# Reading a Nanobody Interface on Yeast YDL144C

The target is YDL144C, an uncharacterized protein from Saccharomyces cerevisiae.

Target sequence: MSRILVIGAGGVGVITALSLWLKKESDVSLVVRSDYDRVLKHGYTIESCDYGRLEGWRPHHIYSSVEDAASAADNQGYNYIVVTTKNIIDGPVNSRVSNIIRPVLEKNKELHGPQLTTHILLVQNGIDIEKEIWAEFPREQYRYTVLSGIQLIGSTKIGSGHISQVGQDHLSCGAFDPQDAAAIQAANDFVRMYSNEGQNFVEFDPRVRYSRWKKLLYNAAINTSTALVGLDVPRCLEFGVNKKSTEIEVFHPAMREIIAIAASEGIIIEEEFITMFTEITRKKVFKPSMCVDCEKGQLMELEVILGNPIRIAKRNGVATPTLSILYNLLVLVQAKLKERKGLLKFDEKTATLVDE

Starting nanobody: QLQLVESGGGLVQAGGSLRLSCTASGSTEAMGWFRQGPGKEREFVAVISGSGGKTYYVDSVKGRFTISRDNAKNTLYLQMNSLKSEDTAVYYCAARGYEAWSFDYWGKGTRVTVSS

Co-folded model of the target and the binder:
């Protein structure tokens, strides 16, 4: 029975833990931060279009921190670490994925040395998200694989201990290194452990980089634009000049730039996906995740969705006029959010940033 | 340890044509062409999939350049037609190995000069 630690108890993380728990093939642990006491005493209330209504639900174990999960007296080492947190690489250092998972990797190594391979599943948006893991954990010192989870799900924490899932759970799981046999096996095993016989849709992804670049068409063009203006997709499309300017002058050019950047990395994405991604939420009065994060006063996944592709474009000599405007305006929105959270301070007497 | 060797560069009049070749020492996934003009940064030009079934070109060369490959010979080609002075550059062959996340293998380049 695989031992699985799910890190992040937002809508995605709780449903991930629930799906694994329902399959009865895994020992499921969940890190629950602010809601820990509430969930410990009362469990979760979950209203799921896939799994039904549950009251008082908990996975097999809950912890208030990753450190506590790693230090638990009954911890026998985790086979999987599933990271569902937002990846805010321009945020606080302790929010970096490498720092979040380090206590578990160190404890697994202490308990088992080279005998346990730790499978790190990143269920996060963006591209180049695996590179921090490779950089911080040399393969000669750590035994691990890095897996990609692309999850298309409408699941939200709507209150303390309360999860609402209105969109069917669709997970694509694969290996970031397509030549790593252990990673490929671990991804296929996770697909099996996550699958709930038609209640969700789970598949192995043999082309992780292609899939992430393809999803980035939506994230880099639509998530970003809606976050910038605070509107759902239908409103962005209907409010445009002649009901056309948003898609013609913003969404499509941004998506074409992502396609060019992916091509400069050897990944060819079909132009028909520009239309597909423009249309899939045209009639859904629903705000994309970056817009929701911004409205909640939370930092955005700005660097992994826009910053990283733009840096690749600069390295490869690919022009990004649309993405660069979006990025630079959203950098200002991110700075405003950071200032509100006390992570950035502006000295109004000097009209300069305070270095802290 | 994949090696890439370009050939076919030279001096050509504006409006003329050149065909570049790149021979790889082994099998590759995607292959592509980059170029670096005088005093400029290296820029992406075109890419072809491992099977040869899909291509992509930057707008500045679309309709004028054709990328192709012969997998039996491990050779990549770039047919350059209707050449312009702004096409003057060192052209680099690039390849992605099956384990690579981006273009990890590069040739030394072949010089193309388009005289006006």
């Amino acid at each position: 029975m695989s031992r699985i630690l799910v890190i992040g108890a937002g809508g995605v993380g709780v449903i991930t833990a629930l799906s694994l728990w329902l399959k009865k093939e895994s020992d499921v642990s969940l890190v629950v931060r602010s809601d820990y006491d509430r969930v410990l005493k009362h469990g979760y209330t979950i209203e799921s279009c896939d799994y039904g209504r549950l009251e008082g639900w908990r996975p097999h174990h809950i912890y208030s921190s990753v450190e506590d999960a790693a230090s638990a007296a009954d911890n026998q080492g985790y086979n999987y670490i599933v990271v569902t947190t937002k990846n805010i690489i321009d945020g606080p250092v302790n929010s970096r994925v490498s720092n979040i998972i380090r206590p578990v990797l160190e404890k697994n190594k202490e308990l088992h040395g080279p005998q346990l391979t730790t499978h790190i599943l990143l269920v996060q948006n963006g591209i180049d998200i695996e590179k921090e893991i490779w950089a911080e954990f040399p393969r000669e010192q750590y035994r691990y694989t890095v897996l990609s989870g692309i999850q298309l799900i409408g699941s939200t924490k709507i209150g303390s201990g309360h999860i609402s899932q209105v969109g069917q759970d669709h997970l694509s799981c694969g290996a970031f290194d397509p030549q790593d046999a252990a990673a490929i096996q671990a991804a296929n095993d996770f697909v099996r452990m996550y699958s709930n016989e038609g209640q969700n849709f789970v598949e192995f992804d043999p082309r992780v980089r292609y899939s992430r670049w393809k999803k980035l068409l939506y994230n880099a063009a639509i998530n970003t634009s809606t976050a910038l203006v605070g509107l759902d997709v239908p409103r962005c499309l209907e409010f445009g000049v002649n009901k056309k300017s948003t898609e013609i002058e913003v969404f499509h050019p941004a998506m074409r730039e992502i396609i060019a950047i992916a091509a400069s990395e050897g990944i060819i994405i079909e132009e028909e996906f520009i239309t597909m991604f423009t249309e899939i939420t045209r009639k859904k009065v629903f705000k994309p995740s970056m817009c929701v994060d911004c409205e909640k006063g939370q930092l955005m996944e700005l660097e992994v969705i826009l910053g990283n592709p733009i840096r690749i474009a600069k390295r490869n000599g690919v022009a990004t006029p649309t993405l660069s405007i979006l990025y630079n305006l959203l950098v200002l929105v991110q700075a405003k959010l950071k200032e509100r959270k006390g992570l950035l301070k502006f000295d109004e007497k000097t009209a300069t940033l305070v270095d802290e | 340890q994949l090696q890439l060797v370009e050939s076919g560069g030279g001096l050509v009049q504006a409006g003329g044509s050149l065909r570049l070749s790149c021979t790889a020492s082994g099998s590759t996934e995607a292959m592509g062409w980059f170029r670096q003009g005088p005093g400029k940064e290296r820029e992406f030009v075109a890419v072809i999939s491992g099977s040869g079934g899909k291509t992509y070109y930057v707008d500045s060369v679309k309709g004028r350049f054709t990328i192709s490959r012969d997998n039996a010979k491990n050779t990549l080609y770039l047919q350059m037609n209707s050449l312009k002075s702004e096409d003057t550059a060192v052209y680099y062959c690039a390849a992605r190995g099956y384990e690579a996340w981006s273009f990890d293998y590069w040739g030394k380049g072949t010089r193309v000069t388009v005289s006006s």

Every structure here, and every verdict on whether a mutation helps, harms or preserves binding, comes from computation rather than experiment. Numbering runs sequentially along each chain, without an antibody scheme.

The nanobody lays its framework against the target. Its Phe44, Val47 and Tyr56 surround the target's helical Ala263, and Phe44 also makes a backbone hydrogen bond with target Asn316. Binder Lys54 forms a salt bridge with target Glu270. From CDR3, the third binding loop, Trp101 reaches target Phe176, Asp177, Pro178 and Arg209, while Phe103 covers target Ser264 through Gly266. This design is the current lead until a mutant displaces it.

## The binding loops

Problem: Binder Ala30 rests on target Gly266, while binder Ala100 has no lasting contact. What do Ala30Ser and Ala100Gly do?

Solution: Predicted binding is essentially unchanged, and the lead stays. Ser30 adds a hydrogen bond to the target's Gly266 backbone, which may only repay the cost of taking its hydroxyl out of water.

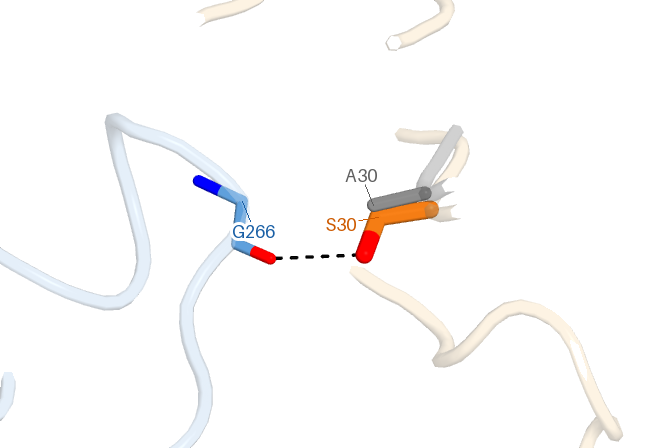
Ala30Ser beside target Gly266, with the old side chain gray, the new one orange and the target blue. Dashes in these pictures mark polar contacts in a single prediction; only those that persist from model to model count as bonds in the text.

Problem: Binder Ser102 grazes target Arg209 and Glu265. What if Ser102Asn accompanies Ala100Gly, at the noncontacting position?

Solution: The mutant is predicted to bind worse, though with some doubt, and is dropped. Asn102 hydrogen-bonds to target Arg209, but the pose shifts, possibly costing more than the bond supplies.

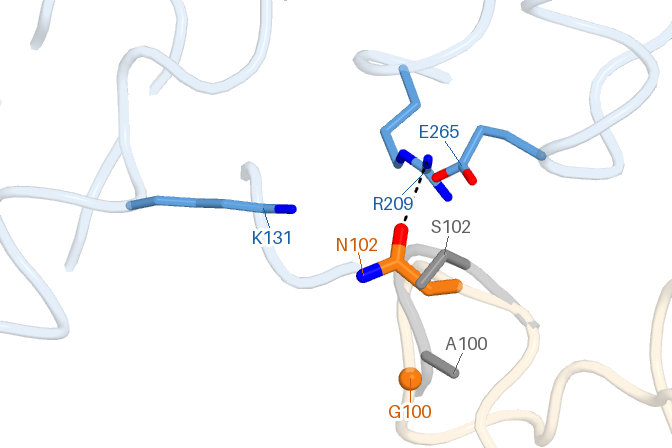
Ser102Asn and Ala100Gly, with target Lys131, Arg209 and Glu265.

Problem: Binder Ser49 brushes target Ile268, and binder Gly50 and Ala100 lack steady partners. How do Ser49Asn, Gly50Pro and Ala100Gly fare?

Solution: Predicted binding is improved, making this the current lead. The contacts do not explain why: the mutated residues gain none, and binder Trp101 loses its packing against target Phe176 and Pro178. Proline and glycine may act through loop shape.

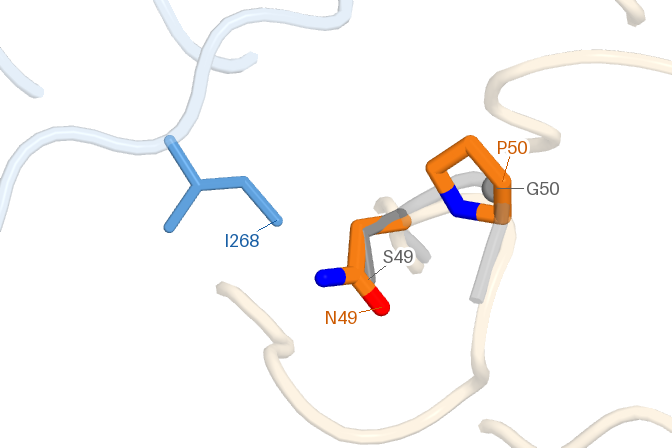
Ser49Asn and Gly50Pro near target Ile268.

Problem: Binder Lys54 lies against target Ile268 and pairs with Glu270. What follows from Lys54Arg plus Asn49Ser and Pro50Gly, two reversions at positions with little or no contact?

Solution: This mutant is predicted to bind slightly more weakly and is set aside. Arg54 keeps lysine's contacts and hydrogen-bonds to the target's Ile268 backbone, but sits near positive target Arg207. Either repulsion or the reversions could be responsible.

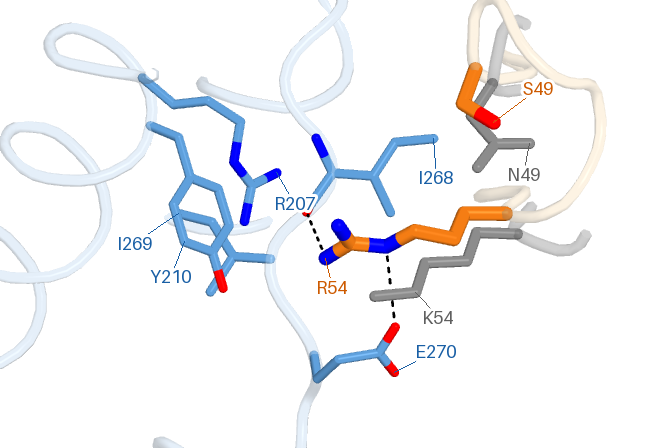
Lys54Arg and Asn49Ser, with target Arg207, Ile268 and Glu270.

## The framework face and CDR3

Problem: Binder Val47 touches target Ala263 and Ile268. In CDR3, Glu99 skims target Gln179, Trp101 now meets target Trp134 and Arg209, and Phe103 covers target Ser264 through Gly266. What comes of Val47Ile, Glu99Gln, Trp101Pro and Phe103Asn?

Solution: Predicted binding holds about level, so the lead remains. Pro101 and Asn103 lose touch with the target, but Ile47 adds target Gly266, Gln99 engages target Trp134 and Asp177, and binder Arg96 forms a salt bridge with target Glu265. These gains plausibly offset the missing aromatic rings.

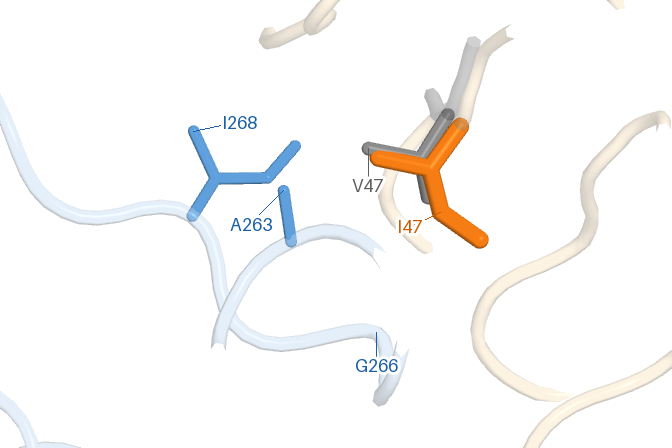
Val47Ile against target Ala263, Gly266 and Ile268.

Problem: Binder Ala95, at the base of CDR3, has no steady target contact. Neither does binder Pro50, and Asn49 only brushes target Ile268. What about Ala95Arg with Asn49Ser and Pro50Gly?

Solution: The mutant is predicted to bind far worse and is discarded. No reliable pose emerges. The same reversions accompany only a slight loss with Lys54Arg, so suspicion falls on Arg95, whose bulk and charge may disturb how CDR3 sits.

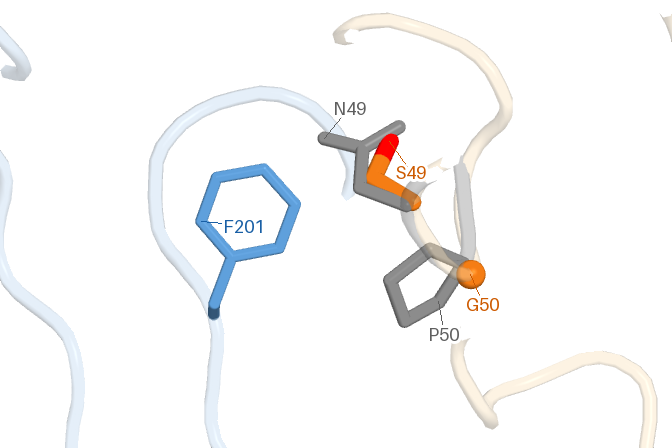
Asn49Ser and Pro50Gly, with the old binder laid onto the new pose and target Phe201 drawn.

Problem: Binder Val47 contacts target Ala263 and Ile268, binder Tyr56 covers target Ile259, Ala260 and Ala263, and binder Ser102 hydrogen-bonds to target Glu265. How do Val47Thr, Tyr56Met and Ser102Tyr fare?

Solution: Predicted binding is greatly reduced, and the lead stands. The mutant cannot be placed with confidence. Adding a hydroxyl and removing a ring may spoil the fit to this nonpolar helix face, though crowding by Tyr102 could also contribute.

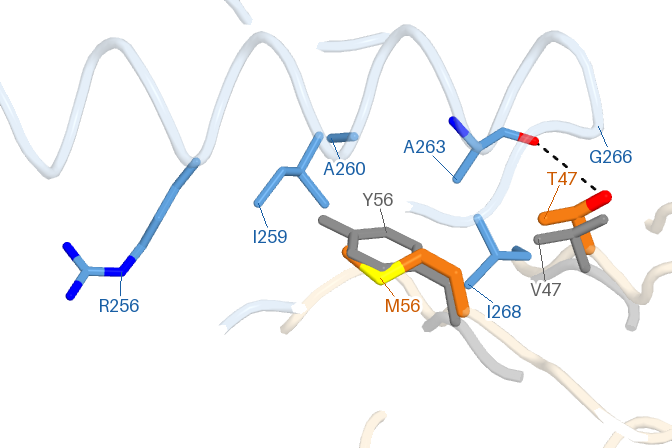
Tyr56Met and Val47Thr, with target Ile259, Ala260, Ala263 and Ile268.

## The CDR3 tip and neighbouring loops

Problem: Binder Trp101 leans on target Trp134 and Arg209, and binder Ala30 on target Gly266. What happens with Trp101Tyr and Ala30Ser, alongside Asn49Ser and Pro50Gly at the interface's fringe?

Solution: The mutant is predicted to bind more tightly and becomes the current lead. Tyr101 retains tryptophan's contacts, including a backbone hydrogen bond to target Arg209. It also packs against target Glu130 and Phe176, hydrogen-bonding to the former and to the latter's backbone. Ser30 again bonds to target Gly266. Since Ala30Ser brings no evident gain earlier, the hydroxyl-tipped ring is a likely contributor, but no mutant isolates it.

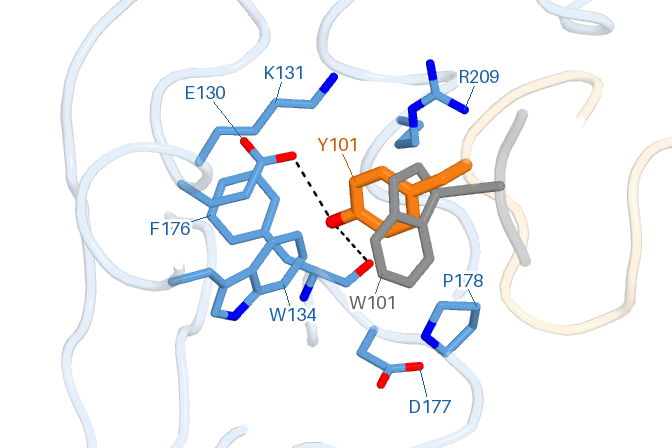
Trp101Tyr among target Glu130, Trp134, Phe176 and Arg209.

Problem: Binder Tyr101 holds that network, Tyr98 rests on target Gln179, and binder Glu99 grazes target Asp177 and Gln179. Binder Gly50 has no steady partner. What do Gly50Asp, Tyr98Trp, Glu99His and Tyr101Arg do?

Solution: Predicted binding improves slightly, and all four enter the current lead. His99 hydrogen-bonds to target Asp177, Trp98 stays on target Gln179, and Asp50 remains unengaged. Arg101 packs against target Trp134 and Arg209, but loses tyrosine's hydrogen bonds and brings a like charge near Arg209. Replacing an acid beside target Asp177 may help outweigh those costs.

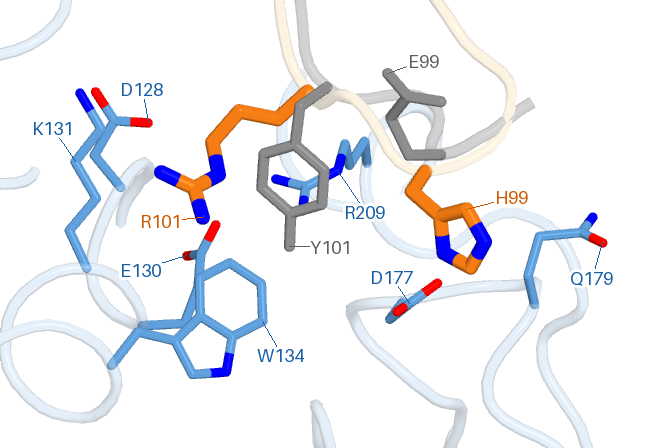
Tyr101Arg and Glu99His, with target Trp134, Asp177, Gln179 and Arg209.

Problem: Binder His99 bonds to target Asp177 and touches Gln179, while binder Gly100 skims target Arg209. What is the effect of His99Gly and Gly100Ser?

Solution: Little changes in predicted binding, and the lead is retained. Gly99 makes only glancing contacts, and Ser100 still skims target Arg209. A new hydrogen bond from binder Arg96 to the target's Glu265 backbone may compensate.

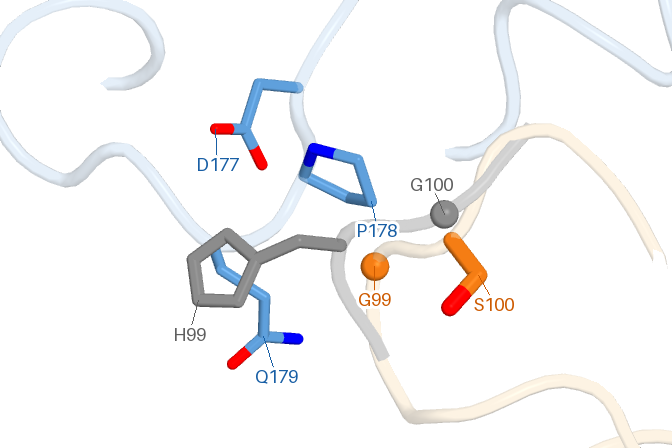
His99Gly and Gly100Ser beside target Asp177, Pro178 and Gln179.

Problem: Binder Ser49 brushes target Ile268, binder Asp50 is unengaged, and His99 bonds to target Asp177. Where do Ser49Asp, Asp50Ser and His99Ala take us?

Solution: The mutant is predicted to bind about equally well and is not adopted. Positions 49 and 50 gain nothing, while Ala99 keeps only target Gln179. The bond to target Asp177 appears dispensable.

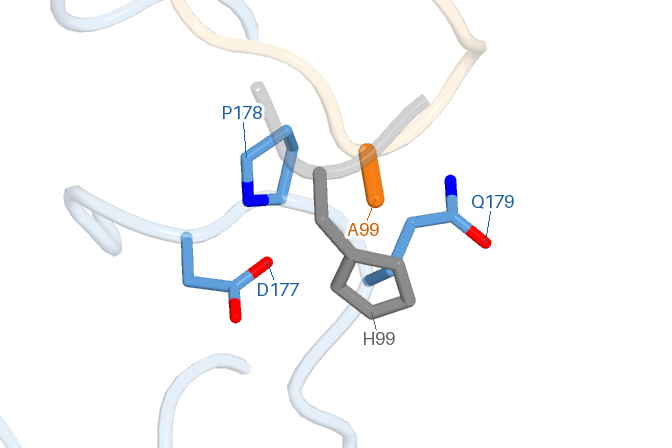
His99Ala facing target Asp177, Pro178 and Gln179.

Problem: Binder Glu29 lightly touches target Gly266, and binder His99 meets target Asp177 and Gln179. What about Glu29Asp with His99Ser?

Solution: Predicted binding is effectively unchanged, as is the lead. The shorter Asp29 loses its faint contact, while Ser99 keeps both partners and the hydrogen bond, suggesting that a small polar side chain suffices.

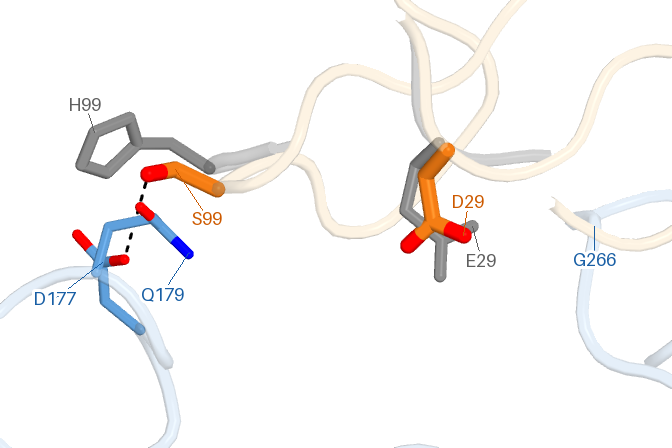
His99Ser and Glu29Asp, with target Asp177, Gln179 and Gly266.

## The target's Ile268 and Glu270

Problem: Binder Lys54 lies on target Ile268, near both its salt-bridge partner Glu270 and the target's like-charged Arg207. What does Lys54Phe do alone?

Solution: Predicted binding stays about the same, and the lead keeps lysine. Phe54 retains only the packing on target Ile268. Either the salt bridge is worth little, or relief from repulsion balances its loss.

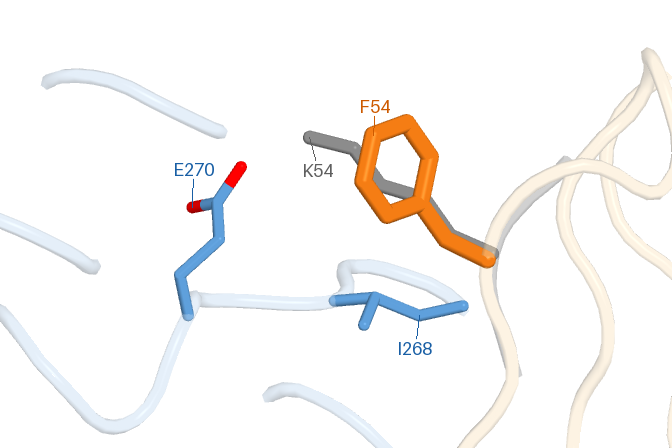
Lys54Phe beside target Ile268 and Glu270.

Problem: With binder Lys54 on target Ile268 and Glu270, and binder His99 on target Asp177 and Gln179, how do Lys54Arg and His99Ser fare?

Solution: There is no clear change in predicted binding, so neither is carried forward. Arg54 keeps the salt bridge and bonds to the target's Ile268 backbone, while Ser99 bonds to target Asp177. Arginine seems tolerated, hinting that the earlier slight loss owes more to the accompanying reversions.

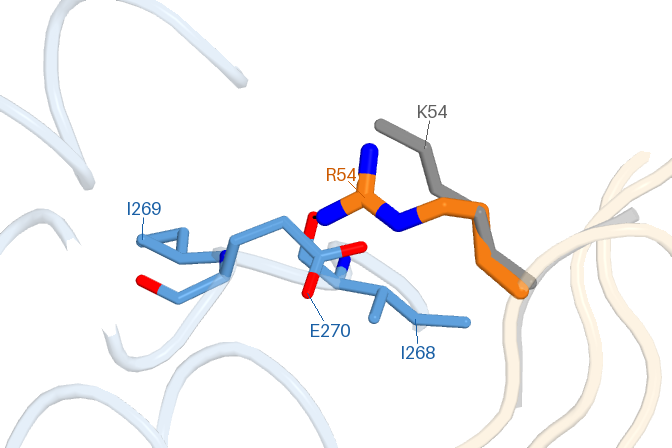
Lys54Arg with target Ile268, Ile269 and Glu270.

## The whole interface

The best design carries Ala30Ser, Gly50Asp, Tyr98Trp, Glu99His, Ala100Gly and Trp101Arg. It is predicted to bind far better than the starting nanobody, with a confidently modelled interface.

Final sequence: QLQLVESGGGLVQAGGSLRLSCTASGSTESMGWFRQGPGKEREFVAVISDSGGKTYYVDSVKGRFTISRDNAKNTLYLQMNSLKSEDTAVYYCAARGWHGRSFDYWGKGTRVTVSS

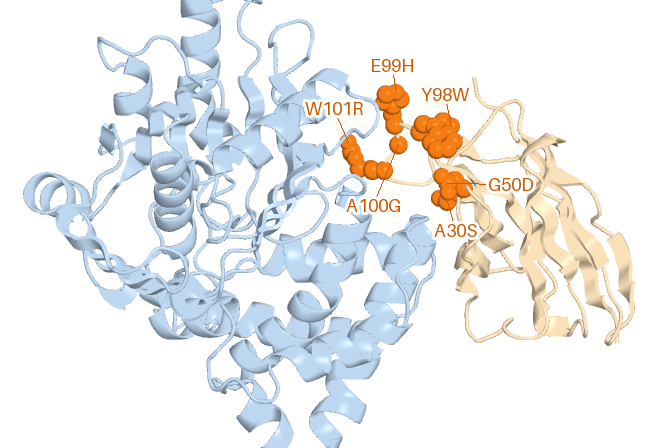
The final complex, with the target pale blue, the binder pale orange and side chains that differ from the start as orange spheres.

The predictions favor a nonpolar framework patch, binder Phe44, Val47 and Tyr56, around target Ala263, with binder Phe34 against target Asn316. Isoleucine appears acceptable at 47, and the two phenylalanines are never varied. At the binder's edge, Ser30 suits the target's Gly266 backbone, while lysine, arginine or phenylalanine at 54 can cover target Ile268.

In CDR3, the favored designs have an aromatic at 98, glycine at 100, and tyrosine or arginine at 101 reaching target Trp134 and Arg209, although each gain comes from several mutations together. Position 99 accepts histidine or small neutral residues.

The predictions argue against a large charged residue at binder position 95, and against combining a polar 47, a nonaromatic 56 and a bulky 102. They favor preserving the nonpolar patch and the small residue at the base of CDR3 over simply adding hydrogen bonds.